# Redesigning a minibinder, one mutation at a time

The target is an unnamed protein from Desulfovibrionaceae.

Target sequence: MGYRSDVGLALTQAAVQTLNEKMNALDKTSEAFAVITDFFAYADKHFEDTDSGSEVYLWEHLKWYEEFPDVGFIEHLLAELDWDDFLFIRIGEELEDIDTRGSFWDNPFDLGISRSIVISDPND

Starting binder, 85 residues: SMYVGYKIKPTPEGVRLTVEIEDPNGEVIVSFIADVSSEEELEAAEAELEELLERARAAGLISEKVEKAAEGAMAKLKAAFRRRN

Predicted starting complex, target first:
């Protein structure tokens, strides 16, 4: 029922500050605010690197449609950020469906893309 | 550098809160999990985490900076719980 993606987002401390500012600017009585704040709070994984203040989020198996308030918020955030302050990776269900934006590849979480060739081992 | 991880997941009764501190090798130094269905249980969970962090701090396992980051993580989890309840 609908196309699913895995999404990772790594942010420098500066980008985290921008994220917090934009969330704080939202109308806190709106449904959009509730949807957006829950999206970040209910991420499947979320870590802060305490030395740098960088953060990473992982969302698994979700619909990534721009008309959704949380997705649209992220799309607008990424459009505003300096390219070296984030790394965004979305991997869809199809093999070639990979969307990467940003250049924060030296993030402390090793967020990235790994590719391998797999065979079934009949003895395992 | 140490990492502070946190998450909230829905449960049939309420939510499960997780706060976790890992060393640079990915080994878990502090692991805190609480099932919470009320404001009273939320405040009890926060108090338990504060006690755990205080002991970890006294044992030299985490720094003040890491302790504050974990306290900040709990504050975010409390806000998320309160938005739904």
């Amino acid at each position: 029922m609908g196309y699913r993606s895995d999404v990772g987002l790594a942010l420098t401390q500066a980008a985290v500050q921008t994220l917090n500012e934009k969330m704080n600017a939202l109308d806190k009585t709106s449904e959009a605010f509730a949807v957006i704040t829950d999206f970040f709070a209910y991420a499947d994984k979320h870590f802060e690197d305490t030395d740098s203040g960088s953060e990473v989020y992982l969302w698994e198996h979700l619909k990534w449609y721009e008309e959704f308030p949380d997705v649209g918020f992220i799309e607008h955030l990424l459009a505003e950020l300096d390219w070296d302050d984030f790394l965004f990776i979305r991997i869809g269900e199809e093999l070639e469906d990979i969307d990467t934006r940003g250049s924060f590849w030296d993030n402390p979480f090793d967020l990235g893309i790994s590719r391998s060739i797999v065979i079934s081992d009949p003895n395992d | 550098s140490m990492y502070v991880g946190y998450k909230i997941k829905p449960t049939p009764e309420g939510v499960r809160l997780t706060v976790e501190i890992e060393d640079p090798n990915g080994e878990v130094i502090v692991s805190f999990i609480a099932d919470v269905s009320s404001e009273e249980e939320l405040e009890a969970a926060e108090a338990e985490l504060e006690e755990l962090l205080e002991r970890a701090r006294a044992a030299g396992l985490i720094s003040e900076k890491v302790e504050k980051a974990a306290e900040g993580a709990m504050a975010k989890l409390k806000a998320a719980f309160r938005r739904r309840n």

Every structure here, and every statement about binding, comes from computation and not from a laboratory measurement.

## Trial 1: G5A

A note on G5A, tried on the starting design as the first baseline: it greatly weakens predicted affinity for the target. G5 sits in the binder's first strand, with only slight contact to the target's H46 and F47. A5 adds a methyl group that rests against F47, while the binder's E22 loses its own contact with that ring. K65 and K76 pick up new polar contacts with the target, yet the prediction still falls. One possible reading is that this crowded strand has little room for even a small addition. The baseline stays as it was.

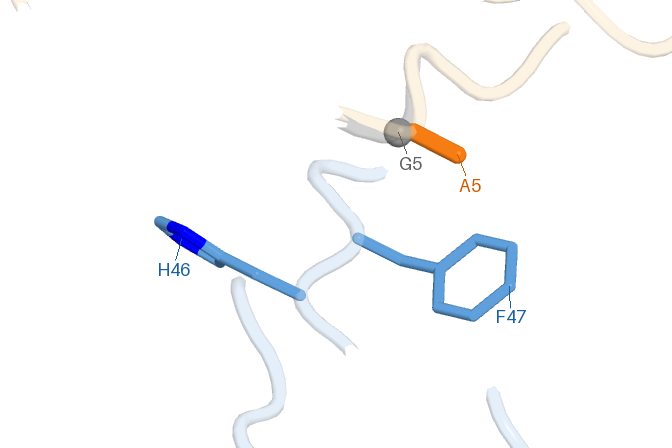
G5A in close-up, with the old side chain in gray, the new one in orange, and the target's H46 and F47 in blue. These views use one predicted model apiece and draw its polar contacts as dashes; the description keeps to bonds found in a majority of the models.

## Trial 2: V66M

If we introduce V66M, what we will see is much looser predicted binding. V66 is on the binder's second helix, where its compact, nonpolar side chain sits against the target's T50. With M66, the modelling no longer settles on a reliable placement of the binder, so there are no new contacts to interpret. Methionine is longer and more flexible than valine, and it may simply not fit in the space beside T50. The baseline is unchanged.

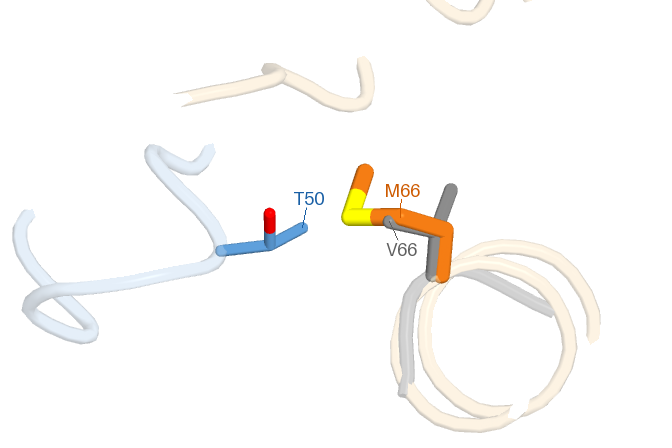
V66M laid onto the earlier design's pose, with the target's T50.

## Trial 3: V4A

Should V4A be made, recognition of the target is predicted to deteriorate badly. V4 lies in the first strand, and its backbone hydrogen bonds with the backbone of the target's E48. A4 keeps that pairing, as expected for a bond that doesn't involve the side chain. Nearby, the binder's Y3 gains contact with F47 and E48, but R83, far along the sequence, loses its salt bridge with the target's D38. The smaller side chain may leave the binder less well seated, though the contacts don't prove it. V4 remains in the baseline.

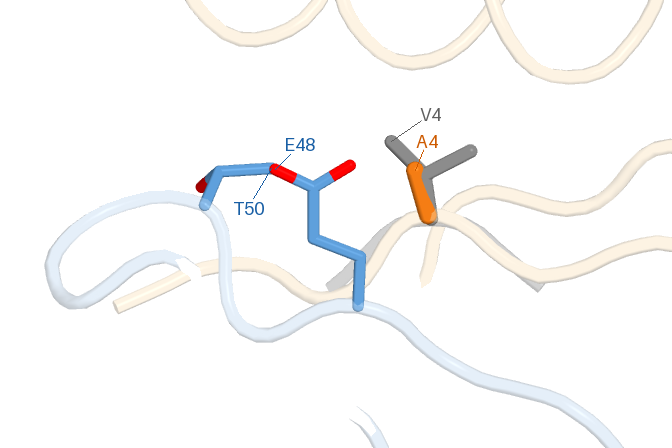
V4A in close-up, with the target's E48 and T50.

## Trial 4: Y3F

Were the binder to take on Y3F, the result would be a predicted improvement in binding. Y3, in the first strand, lies against the target's D49 and F109, and its side chain hydrogen bonds to the backbone of P108. Phenylalanine is the same ring without the hydroxyl, so that hydrogen bond goes. F3 still contacts D49 and F109 and now rests against P108 too. A plausible reason for the gain is that a purely nonpolar ring suits the proline and phenylalanine here better than one carrying a polar group. F3 is carried forward into the new baseline.

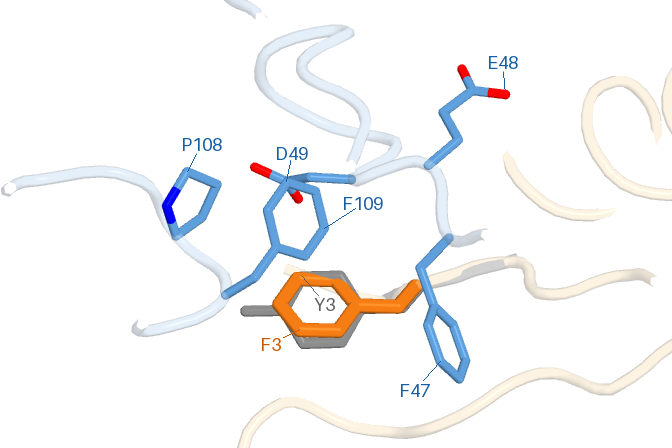
Y3F in close-up, with the target's F47, E48, D49, P108 and F109.

## Trial 5: G5A, now alongside F3

A note on G5A, repeated on the new baseline: it leaves predicted affinity for the target about as it is. A5 again rests against the target's F47, and this time both E20 and E22 of the binder lose their contact with that residue. The same mutation was strongly unfavorable when position 3 was tyrosine, so its effect seems to depend on its surroundings. The contacts don't show why. With no clear gain, G5 stays in the baseline.

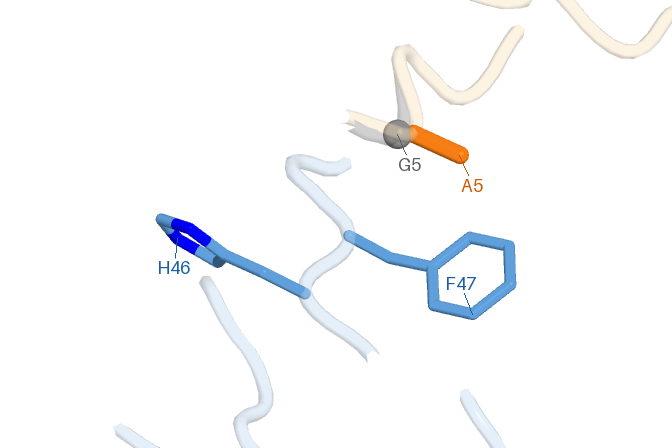
G5A in close-up on the F3 baseline, with the target's H46 and F47.

## Trial 6: K65M

If we introduce K65M, what we will see is much looser predicted binding. K65 is on the second helix, and its side chain hydrogen bonds to the backbone of the target's T50. M65 is of similar length but has no charge and no hydrogen to donate. It lies against T50 without replacing the lost bond. The likely cost is that polar link, exchanged for a nonpolar contact with a partly polar residue. The baseline keeps K65.

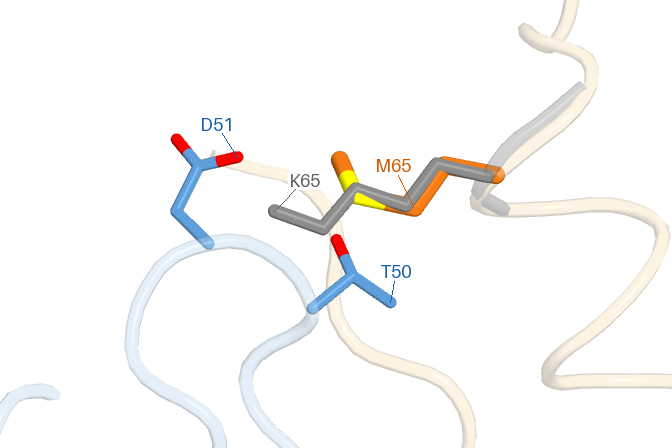
K65M in close-up, with the target's T50 and D51.

## Trial 7: K65E

Should K65E be made, recognition of the target is predicted to deteriorate badly. The position is the same, but here the lysine's positive charge becomes a negative one. The hydrogen bond to the backbone of the target's T50 disappears, and E65 finds no lasting contact in its place. The target's acidic D51 is close by in the sequence, so repulsion between like charges may add to the loss. K65 stays.

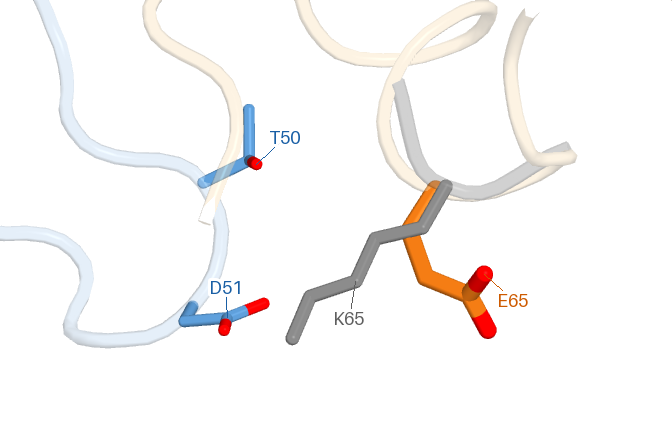
K65E in close-up, with the target's T50 and D51.

## Trial 8: A69D

Were the binder to take on A69D, the result would be a large predicted loss of binding. A69, on the second helix, has only marginal contact with the target's E48 and T50. D69 reaches T50 more fully, and the binder's Y6 and K76 both gain contacts with E48, including a salt bridge from K76. The contact list therefore looks richer while the prediction drops. A likely factor is the new negative charge placed near the target's own acidic E48. The baseline keeps A69.

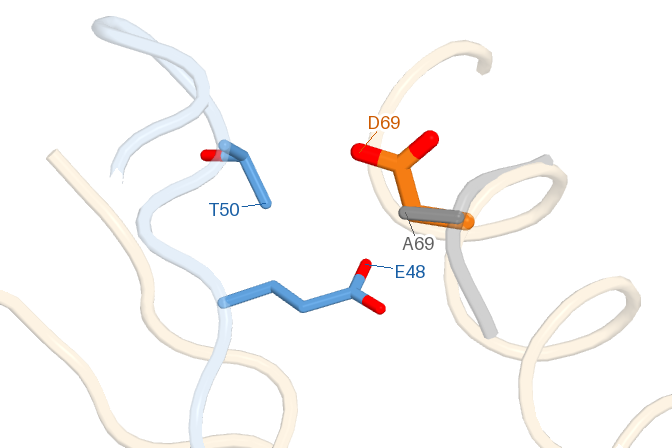
A69D in close-up, with the target's E48 and T50.

## Trial 9: A80R

A note on A80R: it greatly weakens predicted affinity for the target. A80 is further along the second helix, a small residue just brushing the target's A41 and Y42. R80 is far larger and presses against A41. Elsewhere, the binder's Y6 loses its side-chain hydrogen bond to H46, and R83 gives up its salt bridge with D38 as it moves into contact with F33. The bulk of arginine probably disturbs a close fit between helix and target. A80 remains.

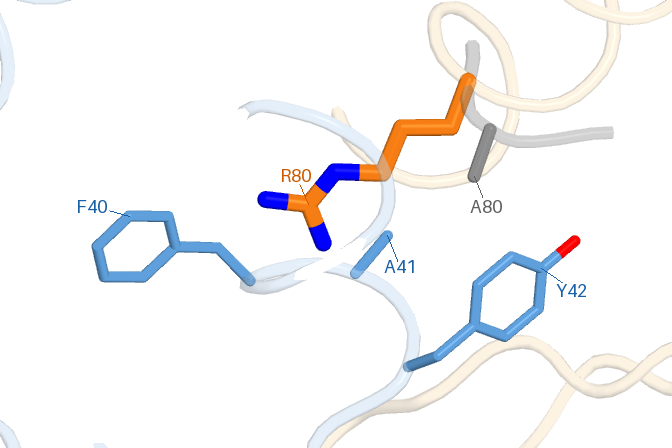
A80R in close-up, with the target's F40, A41 and Y42.

## Trial 10: S1R

If we introduce S1R, what we will see is looser predicted binding. S1, in the loop that opens the binder, hydrogen bonds to the target's D49 and D51, and also to the backbone of D51. R1 forms a salt bridge with D49 but loses every contact with D51. Opposite charges attract, so arginine is not an unreasonable partner here, but one salt bridge apparently doesn't make up for the small serine's several hydrogen bonds. S1 stays in the baseline.

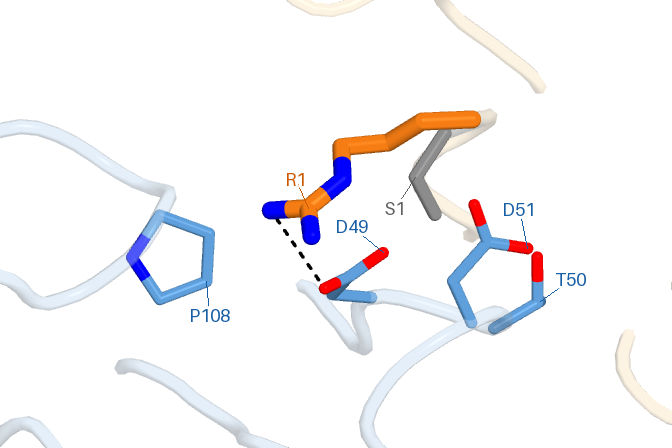
S1R in close-up, with the target's D49, T50, D51 and P108.

## Trial 11: I8F

Should I8F be made, recognition of the target is predicted to deteriorate badly. I8, in the first strand, lies against both A41 and Y42 of the target. F8 keeps Y42 but loses A41. The disturbance spreads: Y6 loses its hydrogen bond to H46, and R83 loses its links to both T37 and D38. The wider, flat ring probably fits less well beside A41 than isoleucine does. I8 is retained.

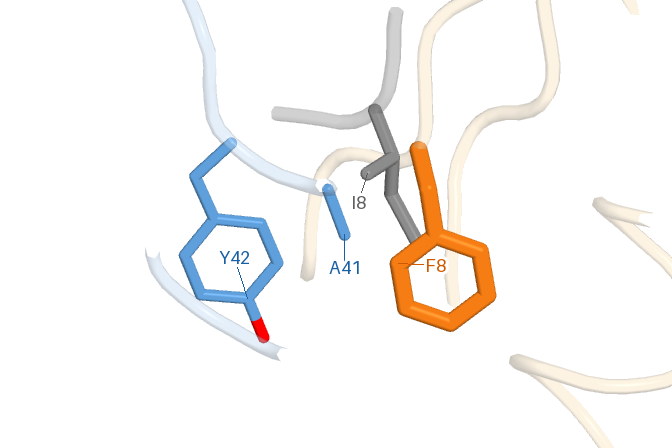
I8F in close-up, with the target's A41 and Y42.

## Trial 12: K9P

Were the binder to take on K9P, the result would be a large predicted loss of binding. K9 is in the first strand and has no lasting contact with the target, so no direct interaction is at stake. Even so, with P9 the modelling can't place the binder reliably. Proline is rigid and lacks the backbone hydrogen that strands use for pairing, which may upset the strand itself. The baseline keeps K9.

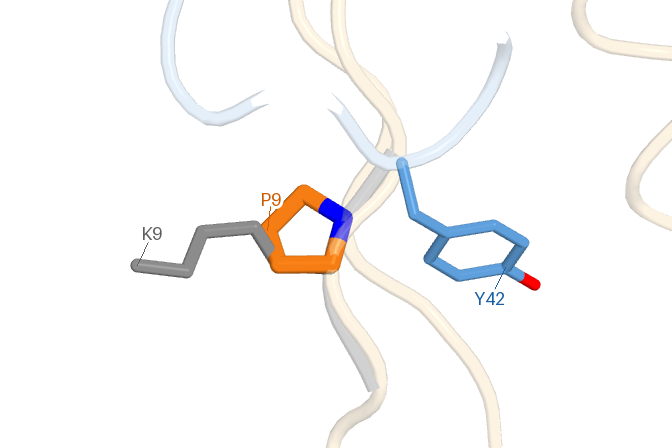
K9P laid onto the earlier design's pose, with the target's Y42.

## Trial 13: K7R

A note on K7R: it leaves predicted affinity for the target about as it is. K7, another first-strand residue, has slight contact with the target's A43 and D44. R7 rests more fully against D44 and K45, while the binder's E20 loses its contact with F47. Both side chains are long and positively charged, which may be why the exchange matters so little. K7 stays in the baseline.

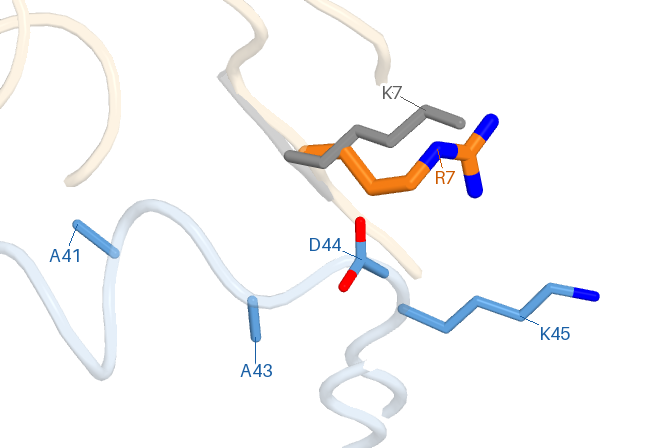
K7R in close-up, with the target's A41, A43, D44 and K45.

## Trial 14: E20R

If we introduce E20R, what we will see is looser predicted binding. E20, in the binder's second strand, lies against the target's F47. R20 has the opposite charge and no lasting contact with the target, though K7 moves into contact with D44. Losing the F47 contact can't be the whole story, since K7R lost it too and held level. The contacts leave the cause open. E20 remains.

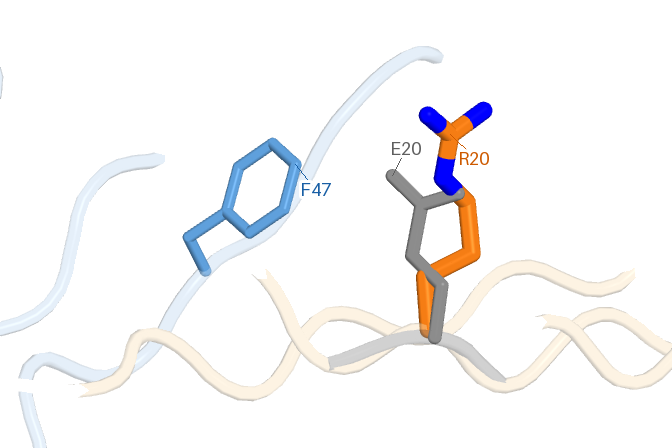
E20R in close-up, with the target's F47.

## Trial 15: V66S

Should V66S be made, recognition of the target is predicted to deteriorate. This returns to the helix position facing the target's T50. S66 is smaller and polar, and it has only a faint contact with T50 where valine had a firm one. The neighboring K65 also loses its hydrogen bond to the T50 backbone, while K9 gains a salt bridge with D44. The lost nonpolar contact probably contributes. V66 stays.

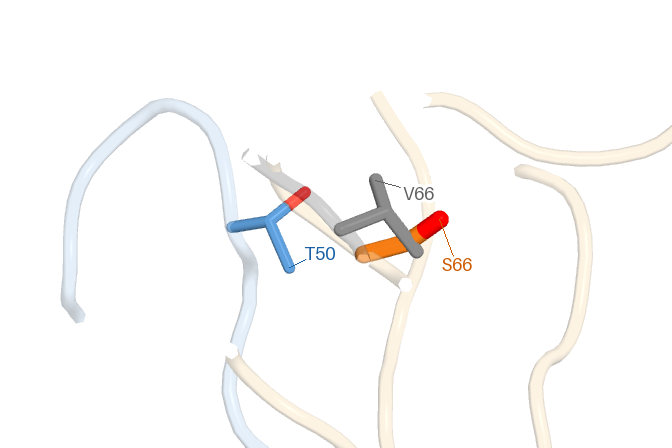
V66S in close-up, with the target's T50.

## Trial 16: V15W

Were the binder to take on V15W, the result would be a large predicted loss of binding. V15, in the second strand, only grazes the target's Y42. Tryptophan is the largest side chain of all, and with W15 no dependable placement of the binder emerges. Sheer size is the likeliest problem, though without a reliable pose this is a guess. The baseline keeps V15.

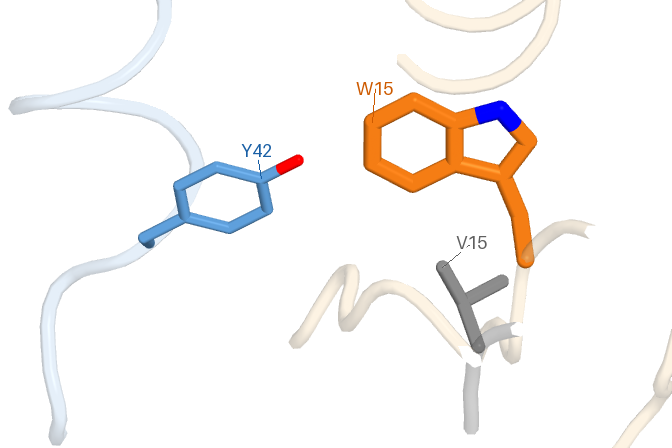
V15W laid onto the earlier design's pose, with the target's Y42.

## Trial 17: E22I

A note on E22I: it improves predicted affinity for the target. E22, in the second strand, sets a charged side chain against the target's F47. I22 contacts the same residue with a nonpolar one, while the binder's E20 loses its contact there. A greasy side chain is a more natural neighbor for an aromatic ring than a carboxylate, which probably explains the gain. I22 joins F3 in the baseline.

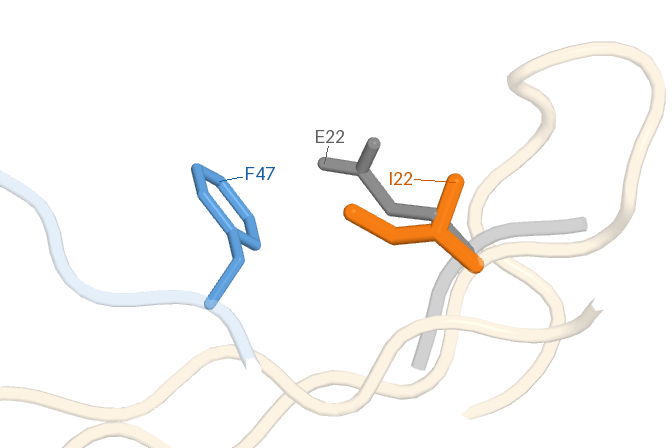
E22I in close-up, with the target's F47.

## The final design

The overall best is the starting design with Y3F and E22I, and it is predicted to bind far better than the start.

Final binder: SMFVGYKIKPTPEGVRLTVEIIDPNGEVIVSFIADVSSEEELEAAEAELEELLERARAAGLISEKVEKAAEGAMAKLKAAFRRRN

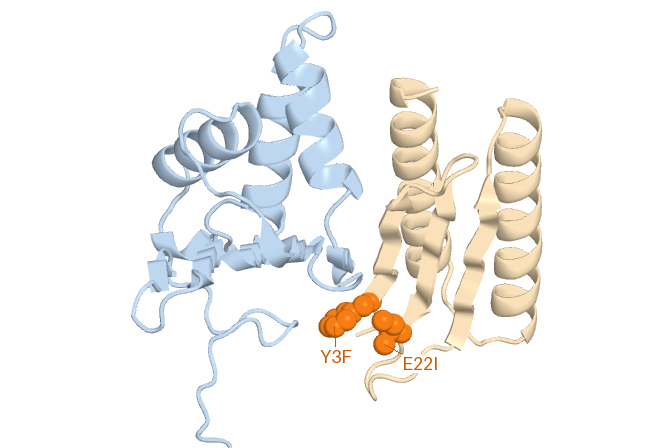
The whole final complex, with the target in pale blue, the binder in pale orange, and the side chains that differ from the start as orange spheres.

## What this target wants from a binder

The predictions favor a first strand that pairs with the target's backbone at H46 and E48, through the binder's Y6 and V4. Around that pairing, nonpolar side chains do well: phenylalanine at position 3 against P108 and F109, isoleucine at 8 against A41 and Y42, and isoleucine at 22 against F47.

The second helix needs more precision. Position 66 favors valine beside T50, with both the longer methionine and the polar serine predicted to be worse. Position 65 favors lysine, whose hydrogen bond to the T50 backbone neither methionine nor glutamate replaces. Near the helix's end, R83 and R84 form salt bridges with D38. Neither was mutated, so their importance is suggested only by the contacts. At the other edge, S1 suits D49 and D51 better than arginine does.

What to avoid is bulk at the small or lightly touching positions 15 and 80, a negative charge at 65 or 69, and proline at 9. Position 5 calls for caution, because alanine there looked harmful beside Y3 and neutral beside F3. New contacts alone are also a poor guide: A69D gained several and was still predicted to bind much worse.